# An antibody Fv against an Arthrobacter metalloprotease

The target, an Arthrobacter metalloprotease or possibly one domain of it: MRIEISRSGGFAGMTRTWSLEVSPAEAEERWLPLADRAAEAPRGEEARLERDQRDRYVYHIVIGYQEVTLPESRLDEPWKELIERARRGSTG

The starting heavy and light variable domains: VH: EVQLVESGGGLVQPGGSLRLSCAASGYTFSHYYVHWVRQAPGKGLEWVARVDVLEGTASYNQKFKGRFTLSVDNSKNTAYLQMNSLRAEDTAVYYCARNNLAWWGQGTLVTVSS VL: DIQMTQSPSSLSASVGDRVTITCRSSQSITSSNGSTYLHWYQQKPGKAPKLLIYTVSRLLSGVPSRFSGSGSGTDFTLTISSLQPEDFATYFCSQNNHKPYTFGQGTKVEIK

Folding the sequences together gives this model.
Amino acid sequence: MRIEISRSGGFAGMTRTWSLEVSPAEAEERWLPLADRAAEAPRGEEARLERDQRDRYVYHIVIGYQEVTLPESRLDEPWKELIERARRGSTG
Amino acid sequence: EVQLVESGGGLVQPGGSLRLSCAASGYTFSHYYVHWVRQAPGKGLEWVARVDVLEGTASYNQKFKGRFTLSVDNSKNTAYLQMNSLRAEDTAVYYCARNNLAWWGQGTLVTVSS
Amino acid sequence: DIQMTQSPSSLSASVGDRVTITCRSSQSITSSNGSTYLHWYQQKPGKAPKLLIYTVSRLLSGVPSRFSGSGSGTDFTLTISSLQPEDFATYFCSQNNHKPYTFGQGTKVEIK
Repeated sequence: MRIEISRSGGFAGMTRTWSLEVSPAEAEERWLPLADRAAEAPRGEEARLERDQRDRYVYHIVIGYQEVTLPESRLDEPWKELIERARRGSTG
Repeated sequence: EVQLVESGGGLVQPGGSLRLSCAASGYTFSHYYVHWVRQAPGKGLEWVARVDVLEGTASYNQKFKGRFTLSVDNSKNTAYLQMNSLRAEDTAVYYCARNNLAWWGQGTLVTVSS
Repeated sequence: DIQMTQSPSSLSASVGDRVTITCRSSQSITSSNGSTYLHWYQQKPGKAPKLLIYTVSRLLSGVPSRFSGSGSGTDFTLTISSLQPEDFATYFCSQNNHKPYTFGQGTKVEIK
């Protein structure tokens, strides 16, 4: 399964994109459950707490049937690991 | 192969009760929320509820609060929709789904008729 | 509850036609993190709905490239660039940004 990650924002406003392939088994056991739970998190209520746009990257993670959008300040360890794997493995 | 198979539909009189089952296979049941969505004949789709299979907690469309109850049996990889005080307008095909409505079963028909 | 209103309710078109279906939400369905949780489903008679497009414009794997989605704010569009006989179906938009999740009333596409 292909996972696409884009990072936008920051000081220069630049967009960077990475991707990786994971096996169907890894996706089913690890990444799809994580995305499913992110889809059930309350949307809109958390935003009232975050207004520092100067140092904030926003990550868009396209995985399976979902787009998960996370500000850099809210990346949990599984998401950080996924992004780092994509950076190390990506040729584009 | 991931499968969701609904069962338990049928004919019931107004005021009656019915329990629907959603039997899951081909994946780790507790990893995903299970949703119920219904569709009256020739009509649109209506989200009913979802259950956190891991925690066993449910969230309902308030339209159905108090009449419908979701539960899970992890030993059988099955989610249940208990429907009470049924009305004619509850006549629909009931689908279960996972992955935030990306993967659907084939549905089970509930007919509420006097 | 967020109402999703589709237009038209039905249409007839010939194979090869460009078909456009619109969907309007009664309020914003964009999350605080900037994603717009608007999805499109196809449903054929006697079958469960099938996801085509998620988050406005992202095609699900295996969906033909003649399908596309666009829009912003509260106004969204599904386009079929060259209608095929297998595209005879009812199409639904949906939102899952706010609970309860809600669907448009559907648009029936009939092939002449």

The site spanned an acidic helical stretch of the target, from E28 to E40, the loop residue R43, and the strands and turn from V58 to T69. Numbering is sequential along each chain, not an antibody convention. None of these antibodies was made or assayed; all structures and binding effects are predictions.

## The acidic helix and the Y65 turn

The first variant combined heavy-chain Y32F and N100R. Y32 had hydrogen-bonded to target E28 and lain against L32, P33 and D36, while N100's backbone had bonded to D36. The pair was predicted to be tolerated, leaving the starting design as the running best. F32 kept the packing without the bonds. R100 formed a salt bridge with target E40, perhaps offset by repulsion from R43.

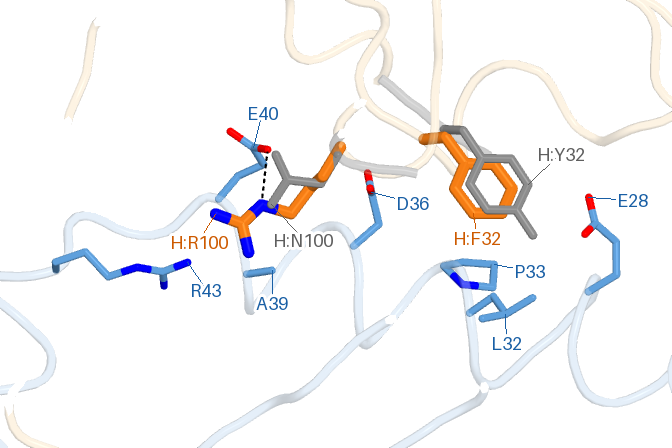
Heavy-chain Y32F and N100R near target E28, D36, E40 and R43, with old side chains gray, new ones orange and target residues blue. Each close-up shows one of several predicted models, with close polar atoms joined by dashes; some don't hold up in repeat predictions, and the text doesn't count them.

Heavy-chain Y27F came with light-chain S35G. Y27 had only grazed target E28, whereas S35 had hydrogen-bonded to E67 and T69. The modelled interaction got weaker. Both of the serine's bonds vanished and the pose shifted, suggesting that this small polar side chain helped position the loop.

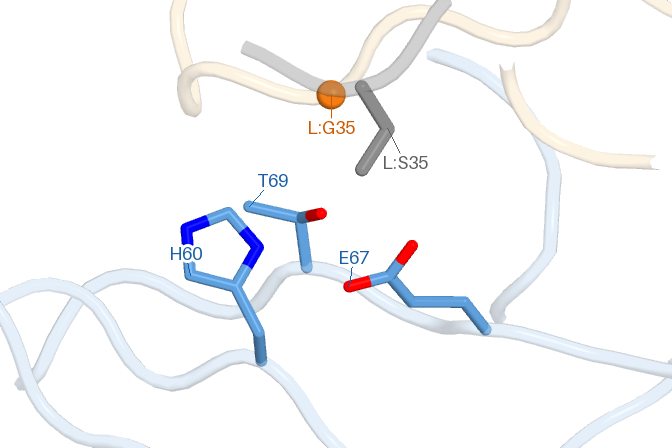
Light-chain S35G near target H60, E67 and T69.

Heavy-chain Y32F returned alongside light-chain Y54K, which replaced a framework ring resting on target V62, Y65 and Q66. This variant scored below the running best. F32 packed as it had before, but K54 made only slight contact. A flexible, charged chain was probably a poor substitute for a broad aromatic face.

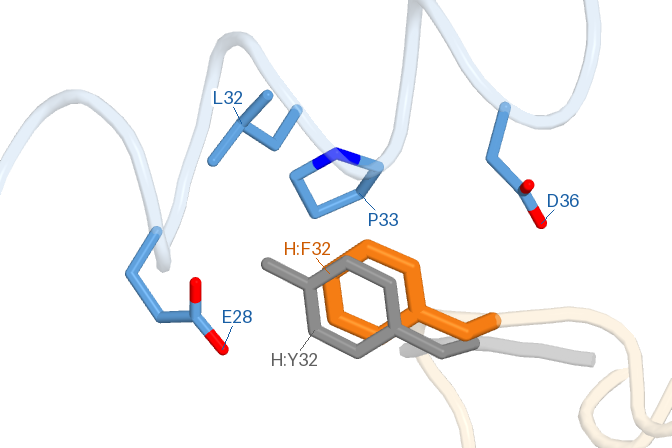
Heavy-chain Y32F near target E28, L32, P33 and D36.

Two heavy-chain substitutions followed: Y27R, at the edge of target E28, and A102S, at a methyl group touching Y65. They were predicted to be severely damaging. The complex could not be modelled with confidence, so contacts cannot explain the result or assign it to either substitution.

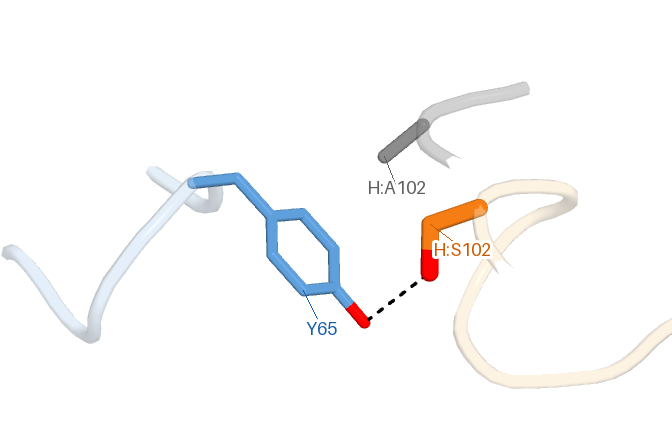
Heavy-chain A102S beside target Y65.

## CDR-L1 and the target's strands

Light-chain S32D and N33Y altered a serine touching target G44 and an asparagine bonded to the backbone of T69. The modelled interaction got stronger, and this variant became the running best. D32 stayed against G44, while Y33 spread across V58, T69 and P71 and made a backbone hydrogen bond to H60. Covering this partly nonpolar patch plausibly helped, although the substitutions were not separated.

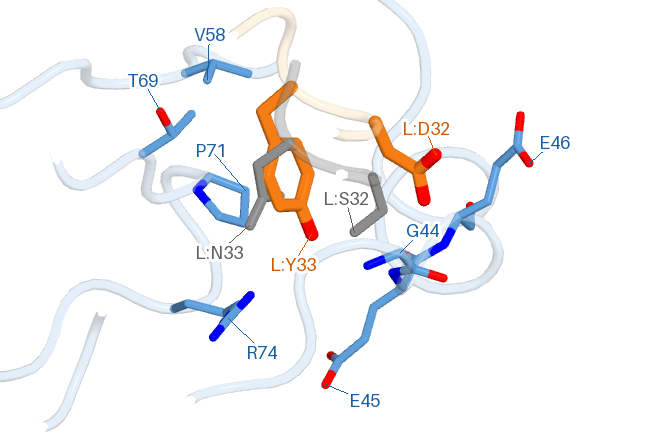
Light-chain S32D and N33Y near target G44, V58, T69 and P71.

In the heavy chain, H31V replaced a contact with target E29 and P33, and N99S shortened a residue now only brushing L32, D36 and Y65. The variant scored level with the running best. V31 retained only P33, while S99 touched and hydrogen-bonded to Y65, so a loss and a gain may have cancelled.

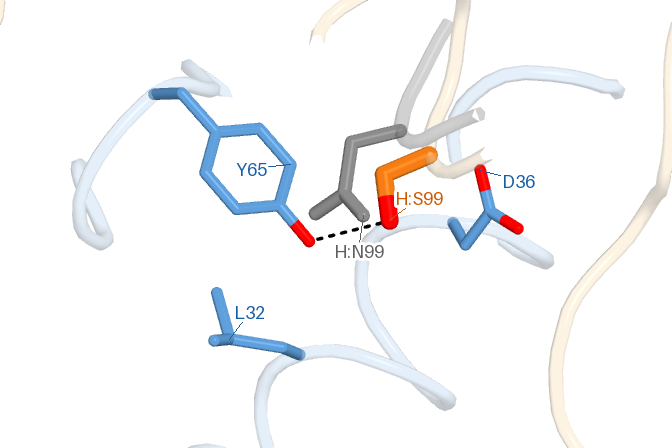
Heavy-chain N99S near target L32, D36 and Y65.

Light-chain L60Q and N97T changed a leucine lying against target Y65 and an asparagine scarcely reaching R43. This variant scored far below the running best. T97 gained a backbone bond to R43, but Q60 largely lost Y65, and CDR-L1 lost contacts with V58 and H60. Removing nonpolar cover from Y65 seems the likelier cause.

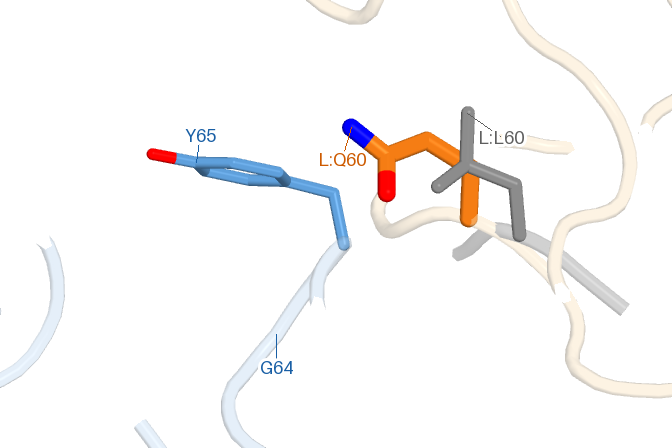
Light-chain L60Q near target G64 and Y65.

Light-chain D32E and Y33W enlarged the residues touching target G44 and the V58 patch, respectively. They were predicted to be tolerated. E32 formed salt bridges with target R48 and R51, and W33 added A47 to the tyrosine's contacts. These brought no net gain, perhaps because exposed salt bridges must compete with water.

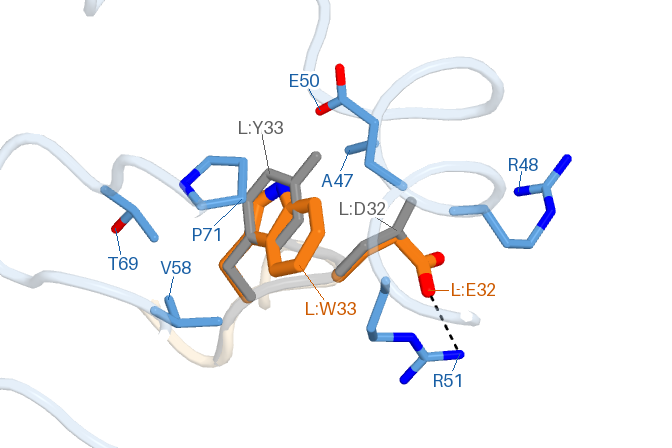
Light-chain D32E and Y33W near target A47, R48, R51 and V58.

With the same starting contacts, light-chain D32G and Y33N made both residues smaller. The pair was expected to hurt. Both new residues bonded through their backbones to target E46, but N33 kept only T69 of the ring's partners. This supported the inference that an aromatic side chain suited the patch.

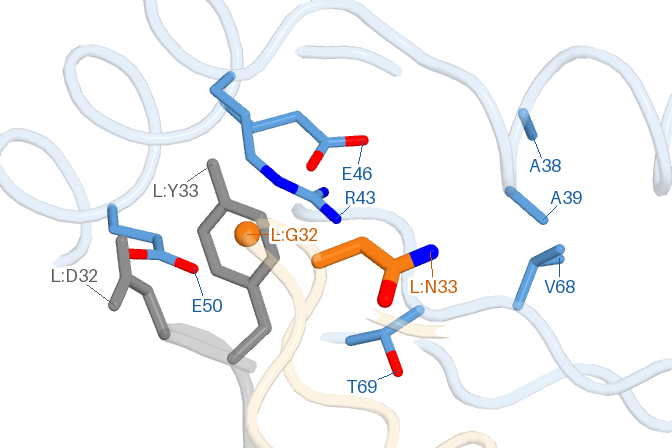
Light-chain D32G and Y33N near target E46 and T69, with the old binder laid onto the new pose.

## Around Y65 and the rim of the site

Heavy-chain N99S, again at a residue brushing target Y65, was paired with light-chain Y54F, at the ring on V62, Y65 and Q66. The combination was predicted to be advantageous and became the running best. S99 bonded to Y65, and F54 added G64 to its packing. A closer fit around this turn may explain the gain, though neither substitution was isolated.

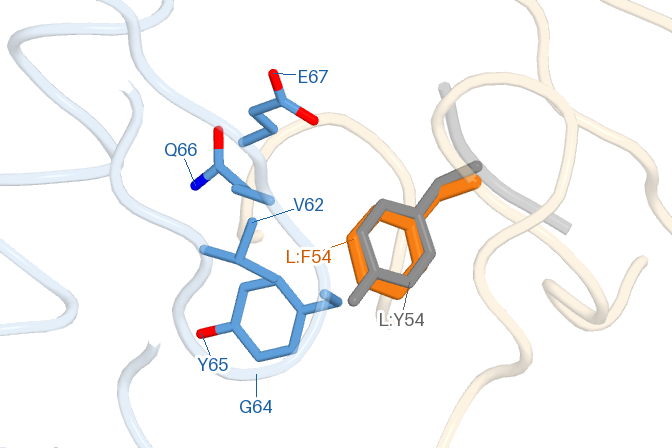
Light-chain Y54F near target V62, G64, Y65 and Q66.

Heavy-chain T28N and H31R changed a threonine hydrogen-bonded to target E29 and a histidine touching E29 and P33. The modelled interaction held steady. N28 made no lasting contact, while R31 kept P33 and formed a salt bridge with E29, apparently trading one polar link for another.

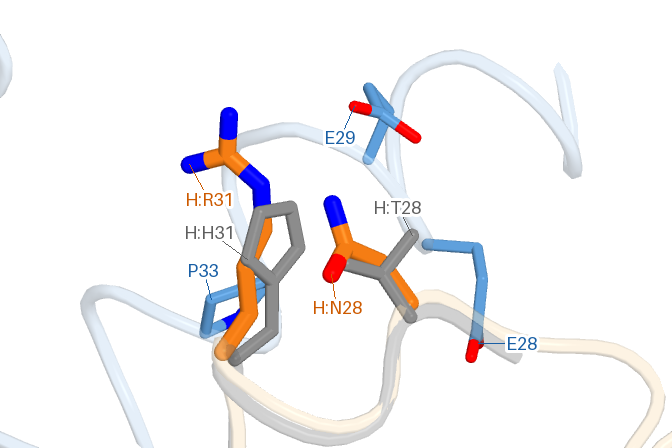
Heavy-chain T28N and H31R near target E28, E29 and P33.

Light-chain D32Y and R58K came next. D32 now touched target A47, while R58 lay on V62 and paired with E67. The predicted effect was neutral. Y32 only skimmed target E50, and K58 preserved both of the arginine's contacts, suggesting that either positive side chain could serve.

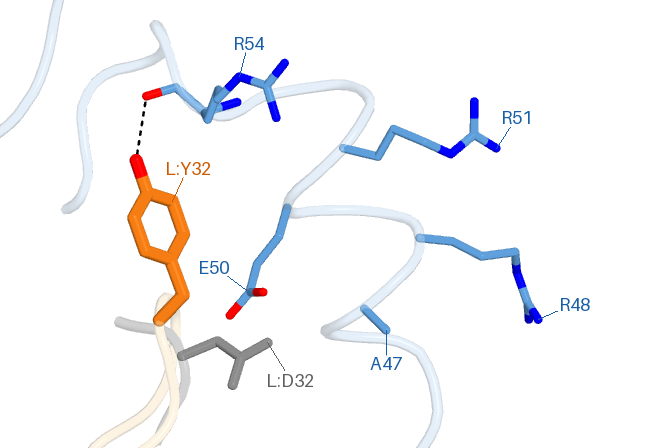
Light-chain D32Y near target A47, R48, E50 and R51.

Heavy-chain N100R and W103S replaced an asparagine whose backbone bonded to target D36 and a tryptophan at the fringe of Y65. The variant scored about the same as the running best. S103 made no persistent contact. R100 again paired with E40, but lost contacts with D36 may have offset that bridge.

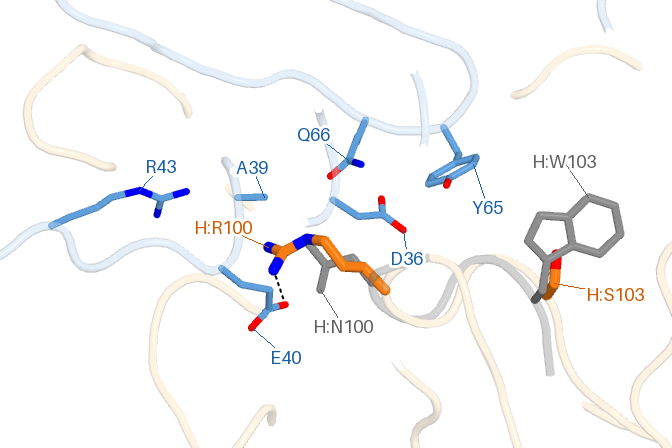
Heavy-chain N100R and W103S near target D36, E40, R43 and Y65.

## The aromatic rings and the light-chain loops

Heavy-chain Y33F removed a hydroxyl from a ring against target D36, R37 and E40, while light-chain F54Y restored one over V62 and G64 to Q66. The exchange was predicted to be tolerated. F33 lost D36, and Y54 bonded to the backbone of G64. Both rings stayed packed, which probably mattered more than their hydroxyls.

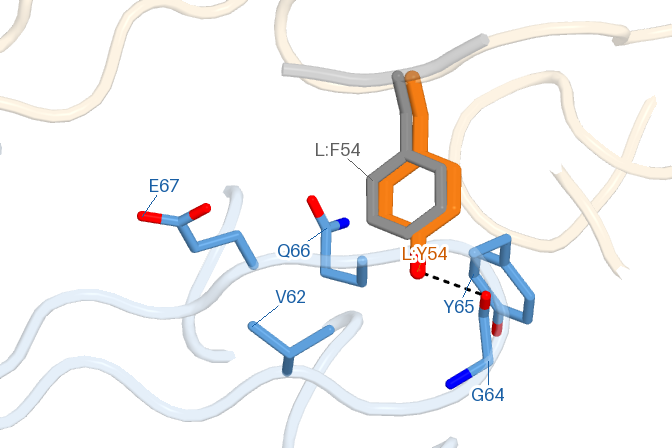
Light-chain F54Y near target V62, G64, Y65 and Q66.

Heavy-chain Y32F, at the ring bonded to target E28, was then combined with light-chain N96L, at a residue whose backbone bonded to R43. This was expected to help, and the variant became the running best. F32 lay on E28, L32 and P33, while L96 hardly reached R43. Elsewhere, heavy-chain S99 gained a bond to target D36, and light-chain Y37 reached A39. The substituted residues themselves lost contacts, so any benefit may have been indirect.

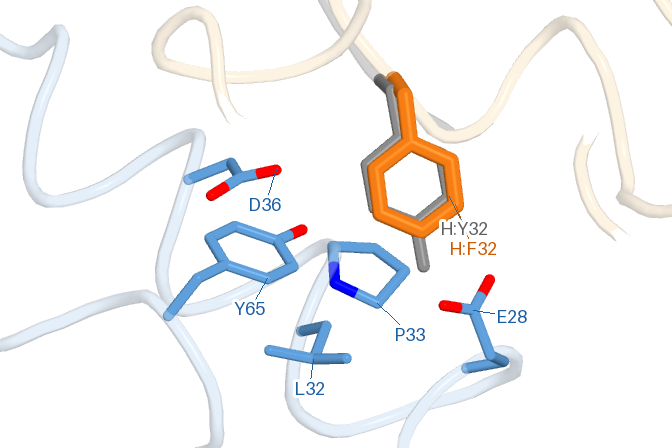
Heavy-chain Y32F near target E28, L32, P33 and D36.

Heavy-chain A58T, at a position without stable target contact, accompanied light-chain S35N, at the serine bonded to target E67 and T69. The modelled interaction was essentially unchanged. T58 remained out of contact. N35 lost E67 but made two bonds to T69, which apparently sufficed.

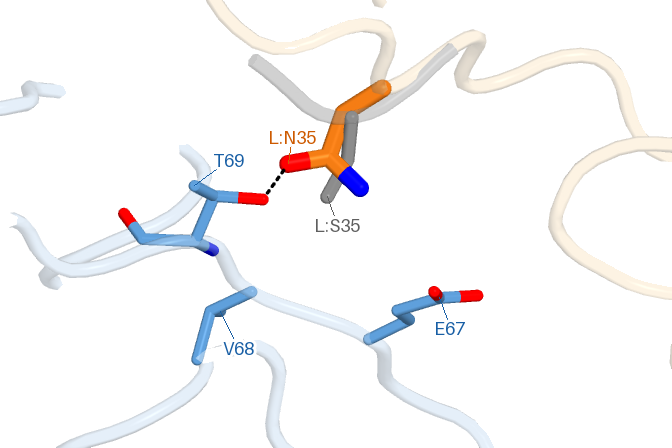
Light-chain S35N near target E67, V68 and T69.

Heavy-chain Y33F and light-chain F54Y were retried, with the former ring now touching only target E40 and the latter still covering the Y65 turn. Again the variant scored level with the running best. F33 touched R37 and E40, and Y54 regained its G64 bond. Either ring seemed acceptable at both positions.

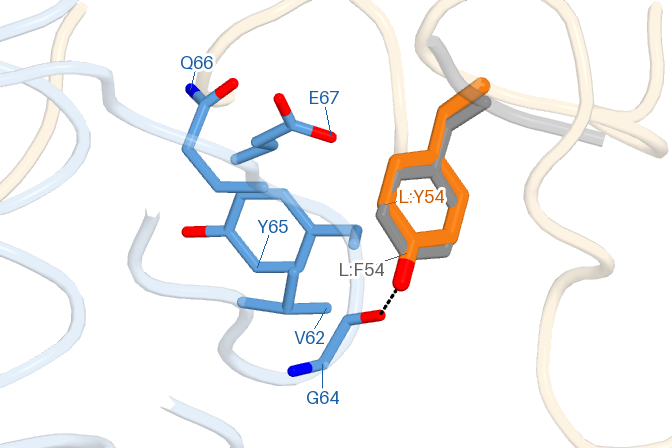
Light-chain F54Y against target V62, G64, Y65 and Q66.

Light-chain S35G and L96I changed the serine bonded to target E67 and T69 and the leucine on the margin of R43. The pair was predicted to be damaging. I96 remained marginal, while G35 lost the hydrogen bonds. Both variants containing this glycine had fared worse, pointing to it as the likely cause.

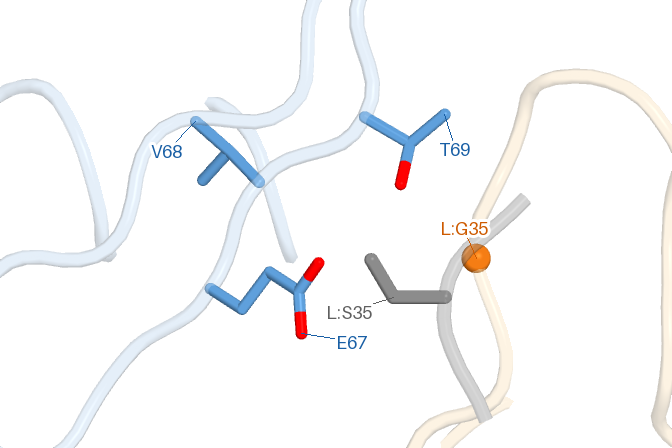
Light-chain S35G beside target E67, V68 and T69.

## What this target wants from a binder

The best design carried heavy-chain Y32F and N99S with light-chain S32D, N33Y, Y54F and N96L. It scored far above the start, although its predicted interface was only moderately confident.

Its sequences: VH: EVQLVESGGGLVQPGGSLRLSCAASGYTFSHFYVHWVRQAPGKGLEWVARVDVLEGTASYNQKFKGRFTLSVDNSKNTAYLQMNSLRAEDTAVYYCARSNLAWWGQGTLVTVSS VL: DIQMTQSPSSLSASVGDRVTITCRSSQSITSDYGSTYLHWYQQKPGKAPKLLIFTVSRLLSGVPSRFSGSGSGTDFTLTISSLQPEDFATYFCSQLNHKPYTFGQGTKVEIK

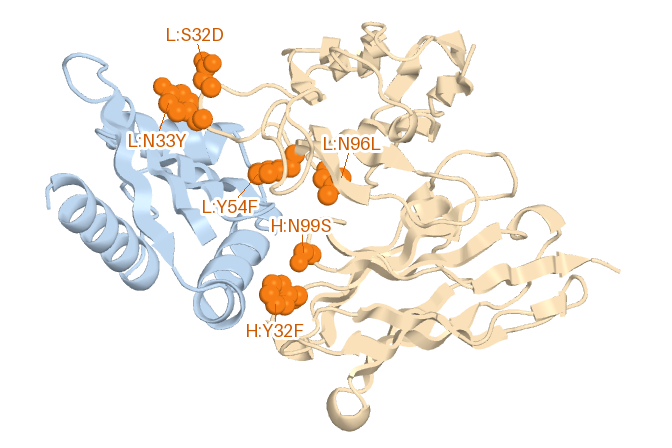
The whole final complex, with the target pale blue, the binder pale orange and side chains that differ from the start as orange spheres.

The predictions favor close packing around target Y65: an aromatic ring at light-chain 54, leucine at light-chain 60, and small residues at heavy-chain 99 and 102. They also favor an aromatic at light-chain 33, over target V58, and serine or asparagine at light-chain 35, bonding to T69.

Along the helix, the final model retained rings at heavy-chain 32 and 33 and complementary charges. Heavy-chain R98, R50 and D52 paired with target E28, E40 and R37, respectively, while light-chain K99 and R58 met E40 and E67. Of these charged positions, only light-chain 58 was varied. Additional salt bridges brought no clear predicted gain.

The predictions argue against glycine at light-chain 35, against polar replacements for light-chain Y33, F54 or L60, and against heavy-chain Y27R with A102S. Because substitutions always came in pairs, each single-position preference remains an inference.